Scientist: The target is a bacterial Tetracyclin repressor-like C-terminal domain-containing protein: MNGVAFESEILERLLEKDSRYPEKAYVFLLLSLQRVIGRLPKPRHVRGTELALGCRDLALELYGPMARTVLEHWGIRETSAFGDLVFNLLEVGVLSKSEEDARADFDAVFDFAEVFERAARRRHPA

The starting nanobody, numbered sequentially along its chain, is: QVQLQESGGGLVQAGGSLRLSCAASGRLFSFFDRGWFRKAPGKEREFVAAIIAFGGSTYYADSVKGRFAFSRDNAKNTVYLQMNSLKPEDTAVYYCVAAISLHGFDTDEDKYNYWGQGTQVTVSS

This is the structural model for those sequences.
């Protein structure tokens, strides 16, 4: 994520609107979206559920057993937080709006403990 | 904010070539899908070409496929539209566009939230 950052004015608007999430949370969300879109066989709308699962997959790829720790450090404790990030970005105009965008799509998509603690146990040496 | 600046327009004879450039300002440009639309006198704006941020896949309107080539230089934050075998019906103002959205690629102009000011291309017969 080196070299990727928001303009100061945009970041200030995001933080004034919502102080829960630092810049790195938003950059992570955009990287996740880019990865999900790039893996589609043809362009279509990405549902919030798909983006949340994409965030899960990228976090595991980048941080492995530390994925939950990193996400929680950024204030991301449940999948609805990905919805907060998306809708904050829509409001400040970084993301282009679509009629299909629904905040509820991000609710309860997966359980952090189940996903990230299971992945951590898989890396336990014998 | 993201700002888009087109260049490279001008007058060219039919059968000739031009290369349009679109430089983007801002720090998020690597996330944007980039595209081109054009507006000819008496016609509605129409999609010309797009390049997807991730993977760099390109898409073209049928009327320009095989003649136009869209490319990207991420180091310079710039995209290019190479226009070959130009015809008088290619005469238009060409607009560089950009968007990030959950919708991905689209030919609908309403899906693009950043627009340049346009550059005139005139193809004489």
């Amino acid at each position: 994520m080196n070299g990727v950052a928001f303009e100061s004015e945009i970041l200030e608007r995001l933080l004034e609107k919502d102080s829960r999430y630092p810049e790195k949370a938003y950059v992570f969300l955009l990287l996740s979206l880019q990865r999900v879109i790039g893996r589609l066989p043809k362009p279509r709308h990405v549902r919030g559920t798909e983006l949340a699962l994409g965030c899960r997959d990228l976090a595991l790829e980048l941080y492995g057993p530390m994925a939950r720790t990193v996400l929680e450090h950024w204030g991301i404790r449940e999948t609805s937080a990905f919805g907060d990030l998306v809708f904050n970005l829509l409001e400040v105009g970084v993301l282009s709006k679509s009629e299909e965008d629904a905040r509820a799509d991000f609710d309860a998509v997966f359980d952090f403990a189940e996903v990230f603690e299971r992945a951590a146990r898989r890396r336990h040496p014998a | 904010q993201v700002q888009l600046q087109e260049s490279g327009g001008g007058l060219v004879q039919a059968g000739g070539s031009l290369r349009l450039s679109c430089a983007a300002s801002g720090r998020l440009f690597s996330f944007f899908d980039r595209g081109w639309f054009r507006k000819a006198p008496g016609k509605e704006r129409e999609f010309v070409a797009a390049i997807i941020a991730f993977g760099g896949s390109t898409y073209y309107a049928d009327s320009v496929k095989g003649r136009f080539a869209f490319s990207r230089d991420n180091a310079k934050n710039t995209v290019y539209l190479q226009m070959n075998s130009l015809k008088p019906e290619d005469t238009a103002v060409y607009y560089c566009v950009a968007a990030i959205s959950l919708h991905g690629f689209d030919t609908d102009e309403d899906k693009y939230n950043y627009w340049g000011q346009g550059t005139q291309v005139t193809v004489s017969s």

Where do they meet?

Colleague: The binder's CDR1 lies against the target's N-terminal loop and the helix carrying L30 and Q34. CDR2 reaches that helix and target P43, while CDR3 meets the target loops around H45 and S96. Every structure and binding effect here is computed, not measured. Each variant is compared with the reference, the best design so far.

Scientist: What does I to L at position 100 do?

Colleague: Predicted affinity decreases sharply. In CDR3, isoleucine rests against target L95 and shares a backbone hydrogen bond with S96. With leucine, no reliable pose emerges, suggesting that shape matters beyond hydrophobicity.

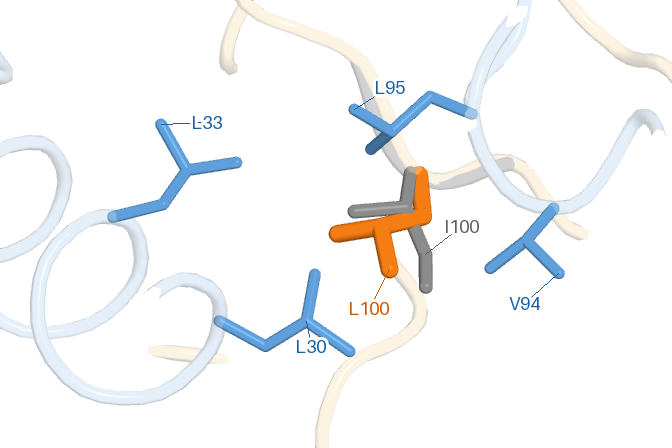
I to L at position 100 near target L30, L33, V94 and L95, with the old side chain gray, the new orange and target residues blue. These views use one predicted model apiece and draw its polar contacts as dashes; the text goes by what most predictions agree on, which may be fewer bonds.

Scientist: And F to W at position 32, F to T at 54 and G to L at 104?

Colleague: The calculation disfavors them. Originally, binder F32 has no steady contact, F54 lies against target Q34 and G38, and binder G104 grazes target I37 and R44. The variant's placement is uncertain, and no single substitution can be blamed.

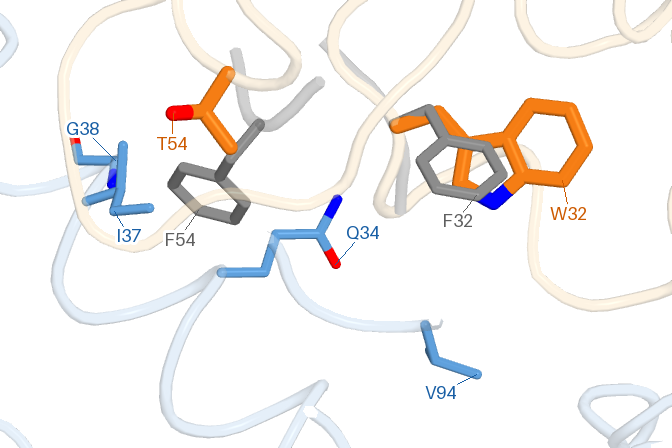
F to T at 54 and F to W at 32, with target Q34, I37, G38 and V94.

Scientist: What about I to V at position 100?

Colleague: That is a much poorer predicted binder, with no dependable pose. Valine keeps isoleucine's branching but loses a carbon. Taken with leucine, this suggests that the spot beside target L95 needs both length and shape.

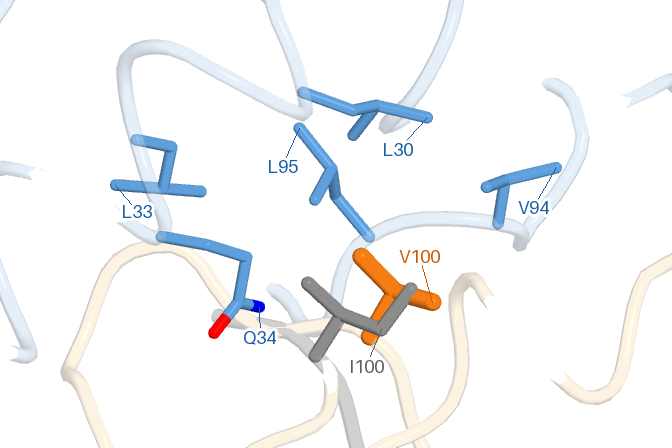
I to V at 100, with target L30, L33, Q34, V94 and L95.

Scientist: Suppose we combine L to Y at position 28, L to T at 102 and Y to A at 114?

Colleague: They are strongly disfavored by the calculation. In the reference, L28 touches target F6 and V94. Binder L102 meets target L33 and pairs backbones with V46, and binder Y114 hydrogen-bonds to the target's G93 backbone. All three change together, and the pose becomes uncertain.

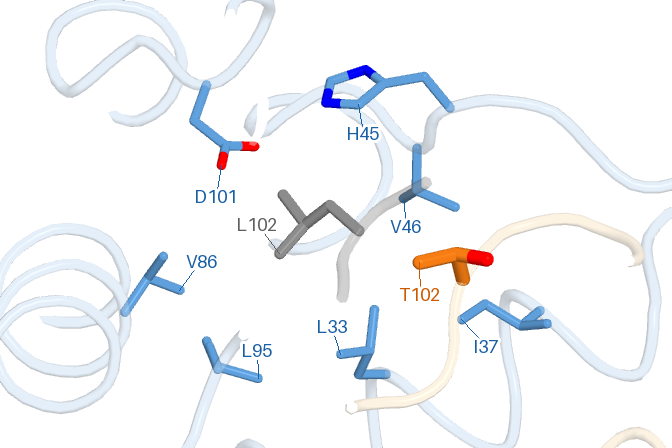
L to T at 102, overlaid on the earlier pose, with target L33, I37, V46 and L95.

Scientist: How does G to P at position 104 fare?

Colleague: Predicted affinity increases greatly, and this becomes the reference. Where glycine only brushed the target, proline sits against I37 and P43. Binder S101 gains a hydrogen bond to the target's S96 backbone, and binder H103 reaches target R44. The ring probably adds nonpolar contact while steadying CDR3.

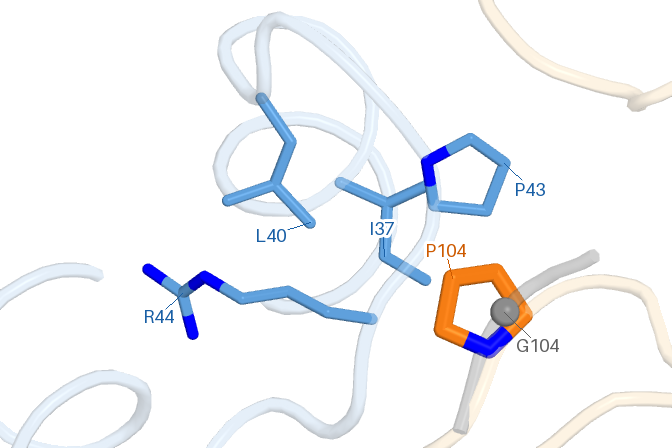
G to P at 104, with target I37, L40, P43 and R44.

Scientist: Then I to V at position 52, F to S at 54 and P to S at 104?

Colleague: Predicted affinity is about unchanged, so the reference stays. Position 52 shifts its faint contact from target P43 to I37. Binder S54 meets target Q34 and I37, hydrogen-bonding to the Q34 backbone. Binder S104 keeps target I37 but loses P43. Gains and losses may cancel.

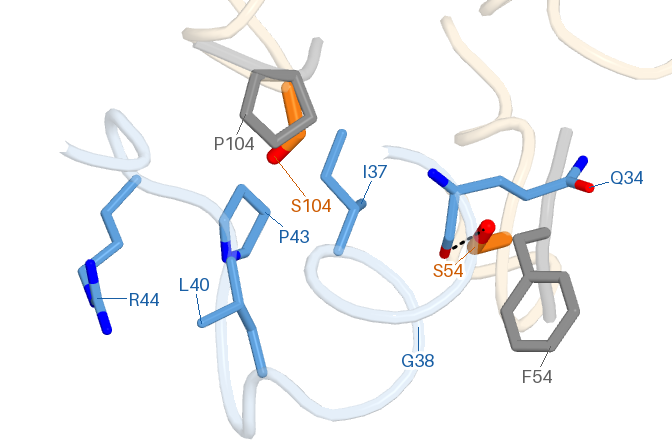
P to S at 104 and F to S at 54, with target Q34, I37, G38 and P43.

Scientist: And F to A at position 54?

Colleague: The calculation favors it, and it joins P104 in the reference. This CDR2 residue keeps target Q34 and trades G38 for I37. A methyl group may fit against the helix more easily than a phenyl ring.

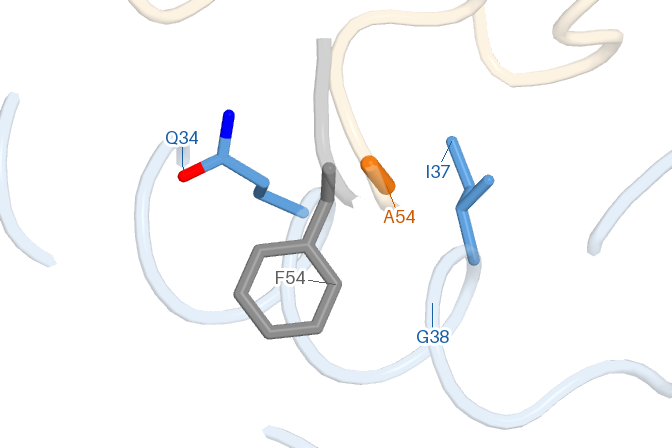
F to A at 54, with target Q34, I37 and G38.

Scientist: What happens with L to Y at position 102?

Colleague: Predicted affinity decreases steeply. Tyrosine keeps target L33 and adds H45, V86, L95 and D101, but the backbone bond to V46 disappears. Binder H103 also loses target R44 and a hydrogen bond to the H45 backbone. The larger ring seems to push CDR3 out of register.

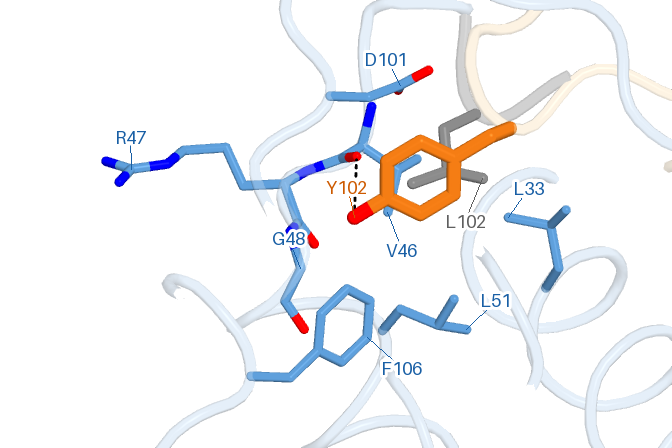
L to Y at 102, with target L33, V46, L51 and D101.

Scientist: I to N at position 52?

Colleague: It is a poorer predicted binder. Isoleucine skims target I37, while asparagine has no lasting contact. So small a loss explains little, though a nonpolar residue may help support CDR2.

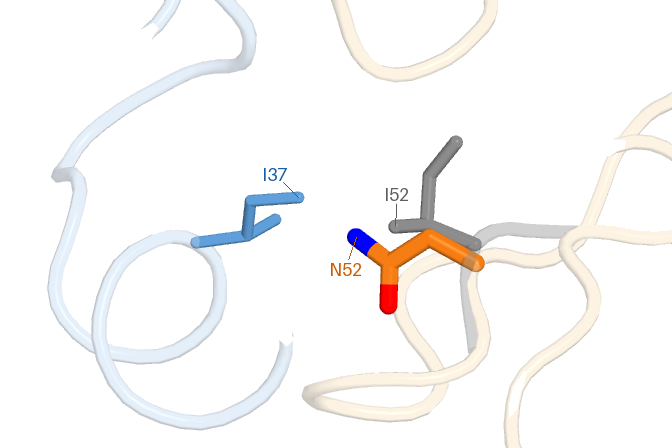
I to N at 52, with target I37.

Scientist: How about Y to H at position 59?

Colleague: The calculation is essentially indifferent. Both rings lie against target P43, so either flat side chain appears adequate in this part of CDR2.

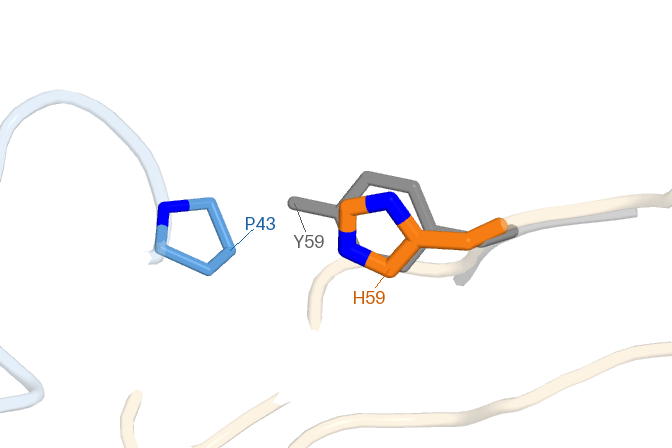
Y to H at 59, with target P43.

Scientist: Take F to H at position 31, L to Q at 102 and Y to W at 112.

Colleague: The result is a far poorer predicted binder, without a trustworthy pose. In the reference, F31 nestles among target V4, L30, L31 and Q34, while binder Y112 just reaches target S96. Added polarity at 31 and 102 could be costly, but the effects cannot be separated.

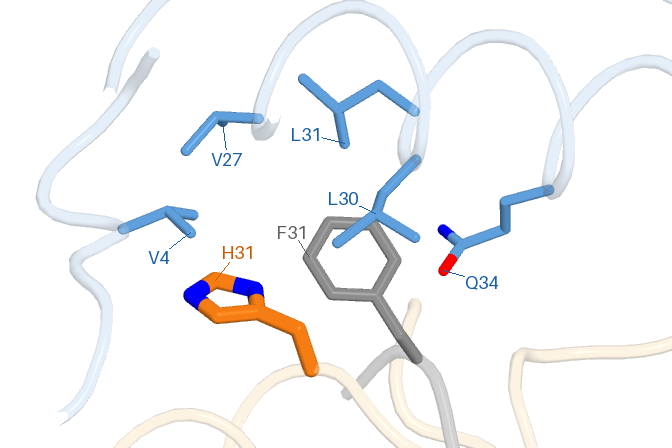
F to H at 31, with target V4, L30, L31 and Q34.

Scientist: And F to M at position 31?

Colleague: Predicted affinity holds about level. Methionine retains target V4, L30 and L31 but drops Q34. Binder R27 loses its backbone bond to target E7 and gains contact with G3. This patch seems to need hydrophobic bulk, aromatic or not.

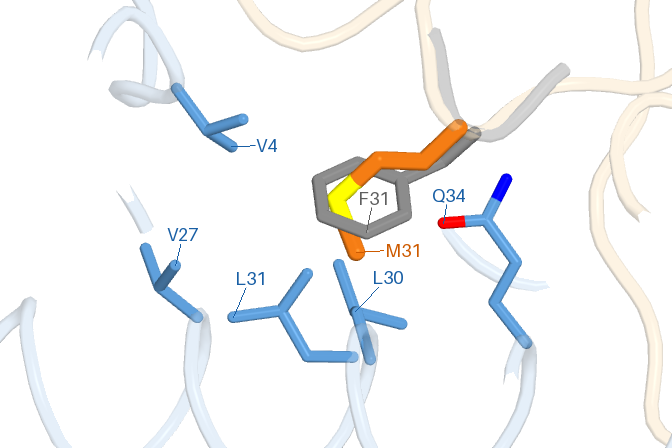
F to M at 31, with target V4, L30, L31 and Q34.

Scientist: What of A to P at position 53?

Colleague: The calculation disfavors it. Both residues only graze target Q34, but binder H103 loses its hydrogen bond to the target's H45 backbone. Proline may reshape CDR2 and disturb CDR3 indirectly.

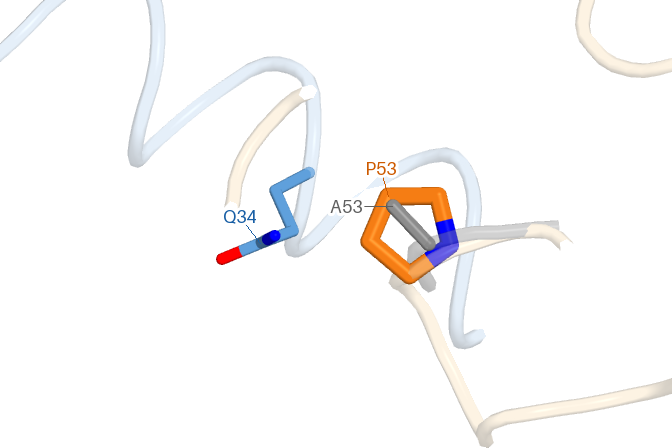
A to P at 53, with target Q34.

Scientist: Y to H at position 112?

Colleague: Predicted affinity decreases markedly, and the pose is unresolved. Tyrosine's slight contact with target S96 hardly accounts for that.

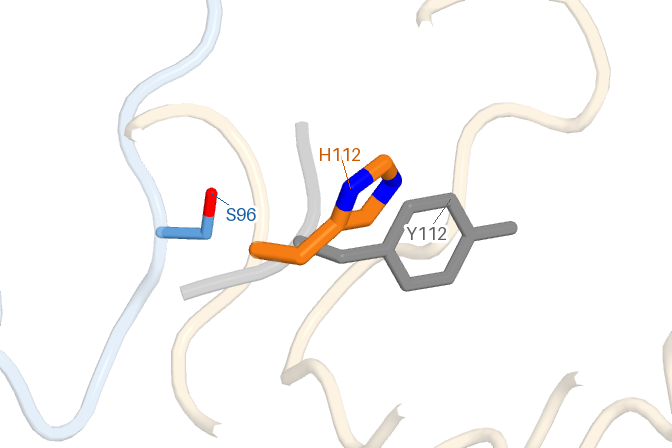
Y to H at 112, overlaid on the earlier pose, with target S96.

Scientist: And Y to L at position 112?

Colleague: It too is strongly disfavored by the calculation. Leucine makes no steady target contact. Since neither a smaller ring nor an aliphatic chain replaces it, tyrosine may be holding CDR3 in shape.

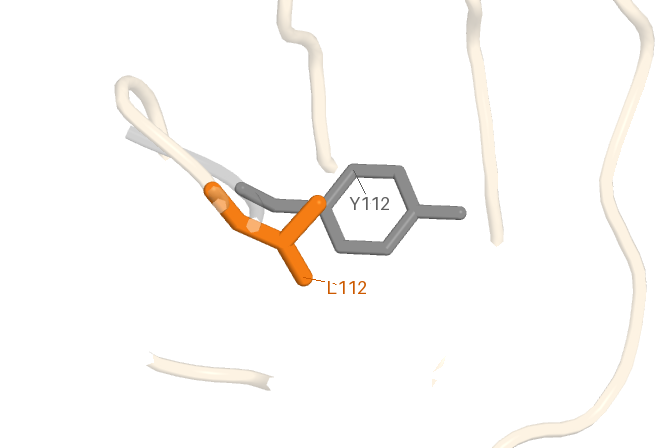
Y to L at 112, with no target residue near enough to draw.

Scientist: What about S to Q at position 30, R to V at 34 and H to R at 103?

Colleague: Predicted affinity increases, and all three enter the reference. Binder Q30 keeps the backbone bond to target Q34, and binder position 34 has no steady contact either way. Arginine at 103 stays against target H45, giving up R44 and the H45 backbone bond for a salt bridge with target E100. Binder R27 exchanges its bond to target E7 for one to the G3 backbone. The salt bridge plausibly helps, but no variant isolates it.

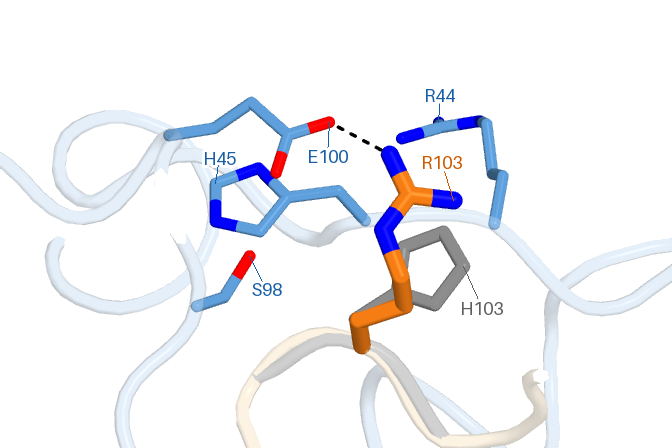
H to R at 103, with target R44, H45, S98 and E100.

Scientist: And Q to E at position 30?

Colleague: Predicted affinity hardly moves, and the reference stands. The bond to target Q34 uses the binder's backbone, which may explain why the added charge matters little.

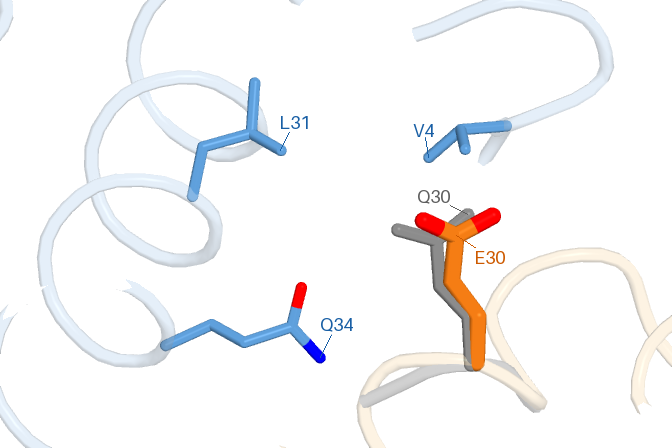
Q to E at 30, with target V4, L31 and Q34.

Scientist: Which design is best overall?

Colleague: The one carrying Q30, V34, A54, R103 and P104, a far better predicted binder than the start, with a confidently modelled interface: QVQLQESGGGLVQAGGSLRLSCAASGRLFQFFDVGWFRKAPGKEREFVAAIIAAGGSTYYADSVKGRFAFSRDNAKNTVYLQMNSLKPEDTAVYYCVAAISLRPFDTDEDKYNYWGQGTQVTVSS

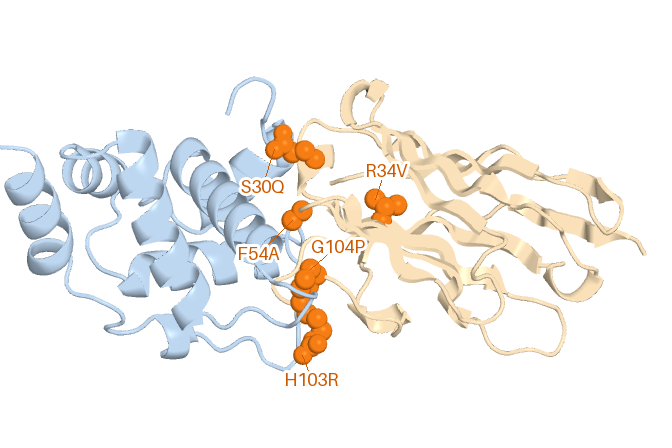
The final complex, with the target pale blue, the binder pale orange and side chains differing from the start as orange spheres.

Scientist: So what does this target want from a binder?

Colleague: The predictions favor a closely fitted CDR3: isoleucine at 100 against target L95, leucine at 102 against L33, and their backbone bonds to S96 and V46. Proline at 104 suits target I37 and P43, and arginine at 103 may help by pairing with target E100. Elsewhere, they favor phenylalanine or methionine at 31 over the target's V4, L30 and L31, and a small residue at 54 beside Q34 and I37. Either tyrosine or histidine at 59 can cover target P43.

They argue against leucine or valine at 100, tyrosine at 102, asparagine at 52 and proline at 53. They also favor keeping the binder's Y112, however little of the target it touches.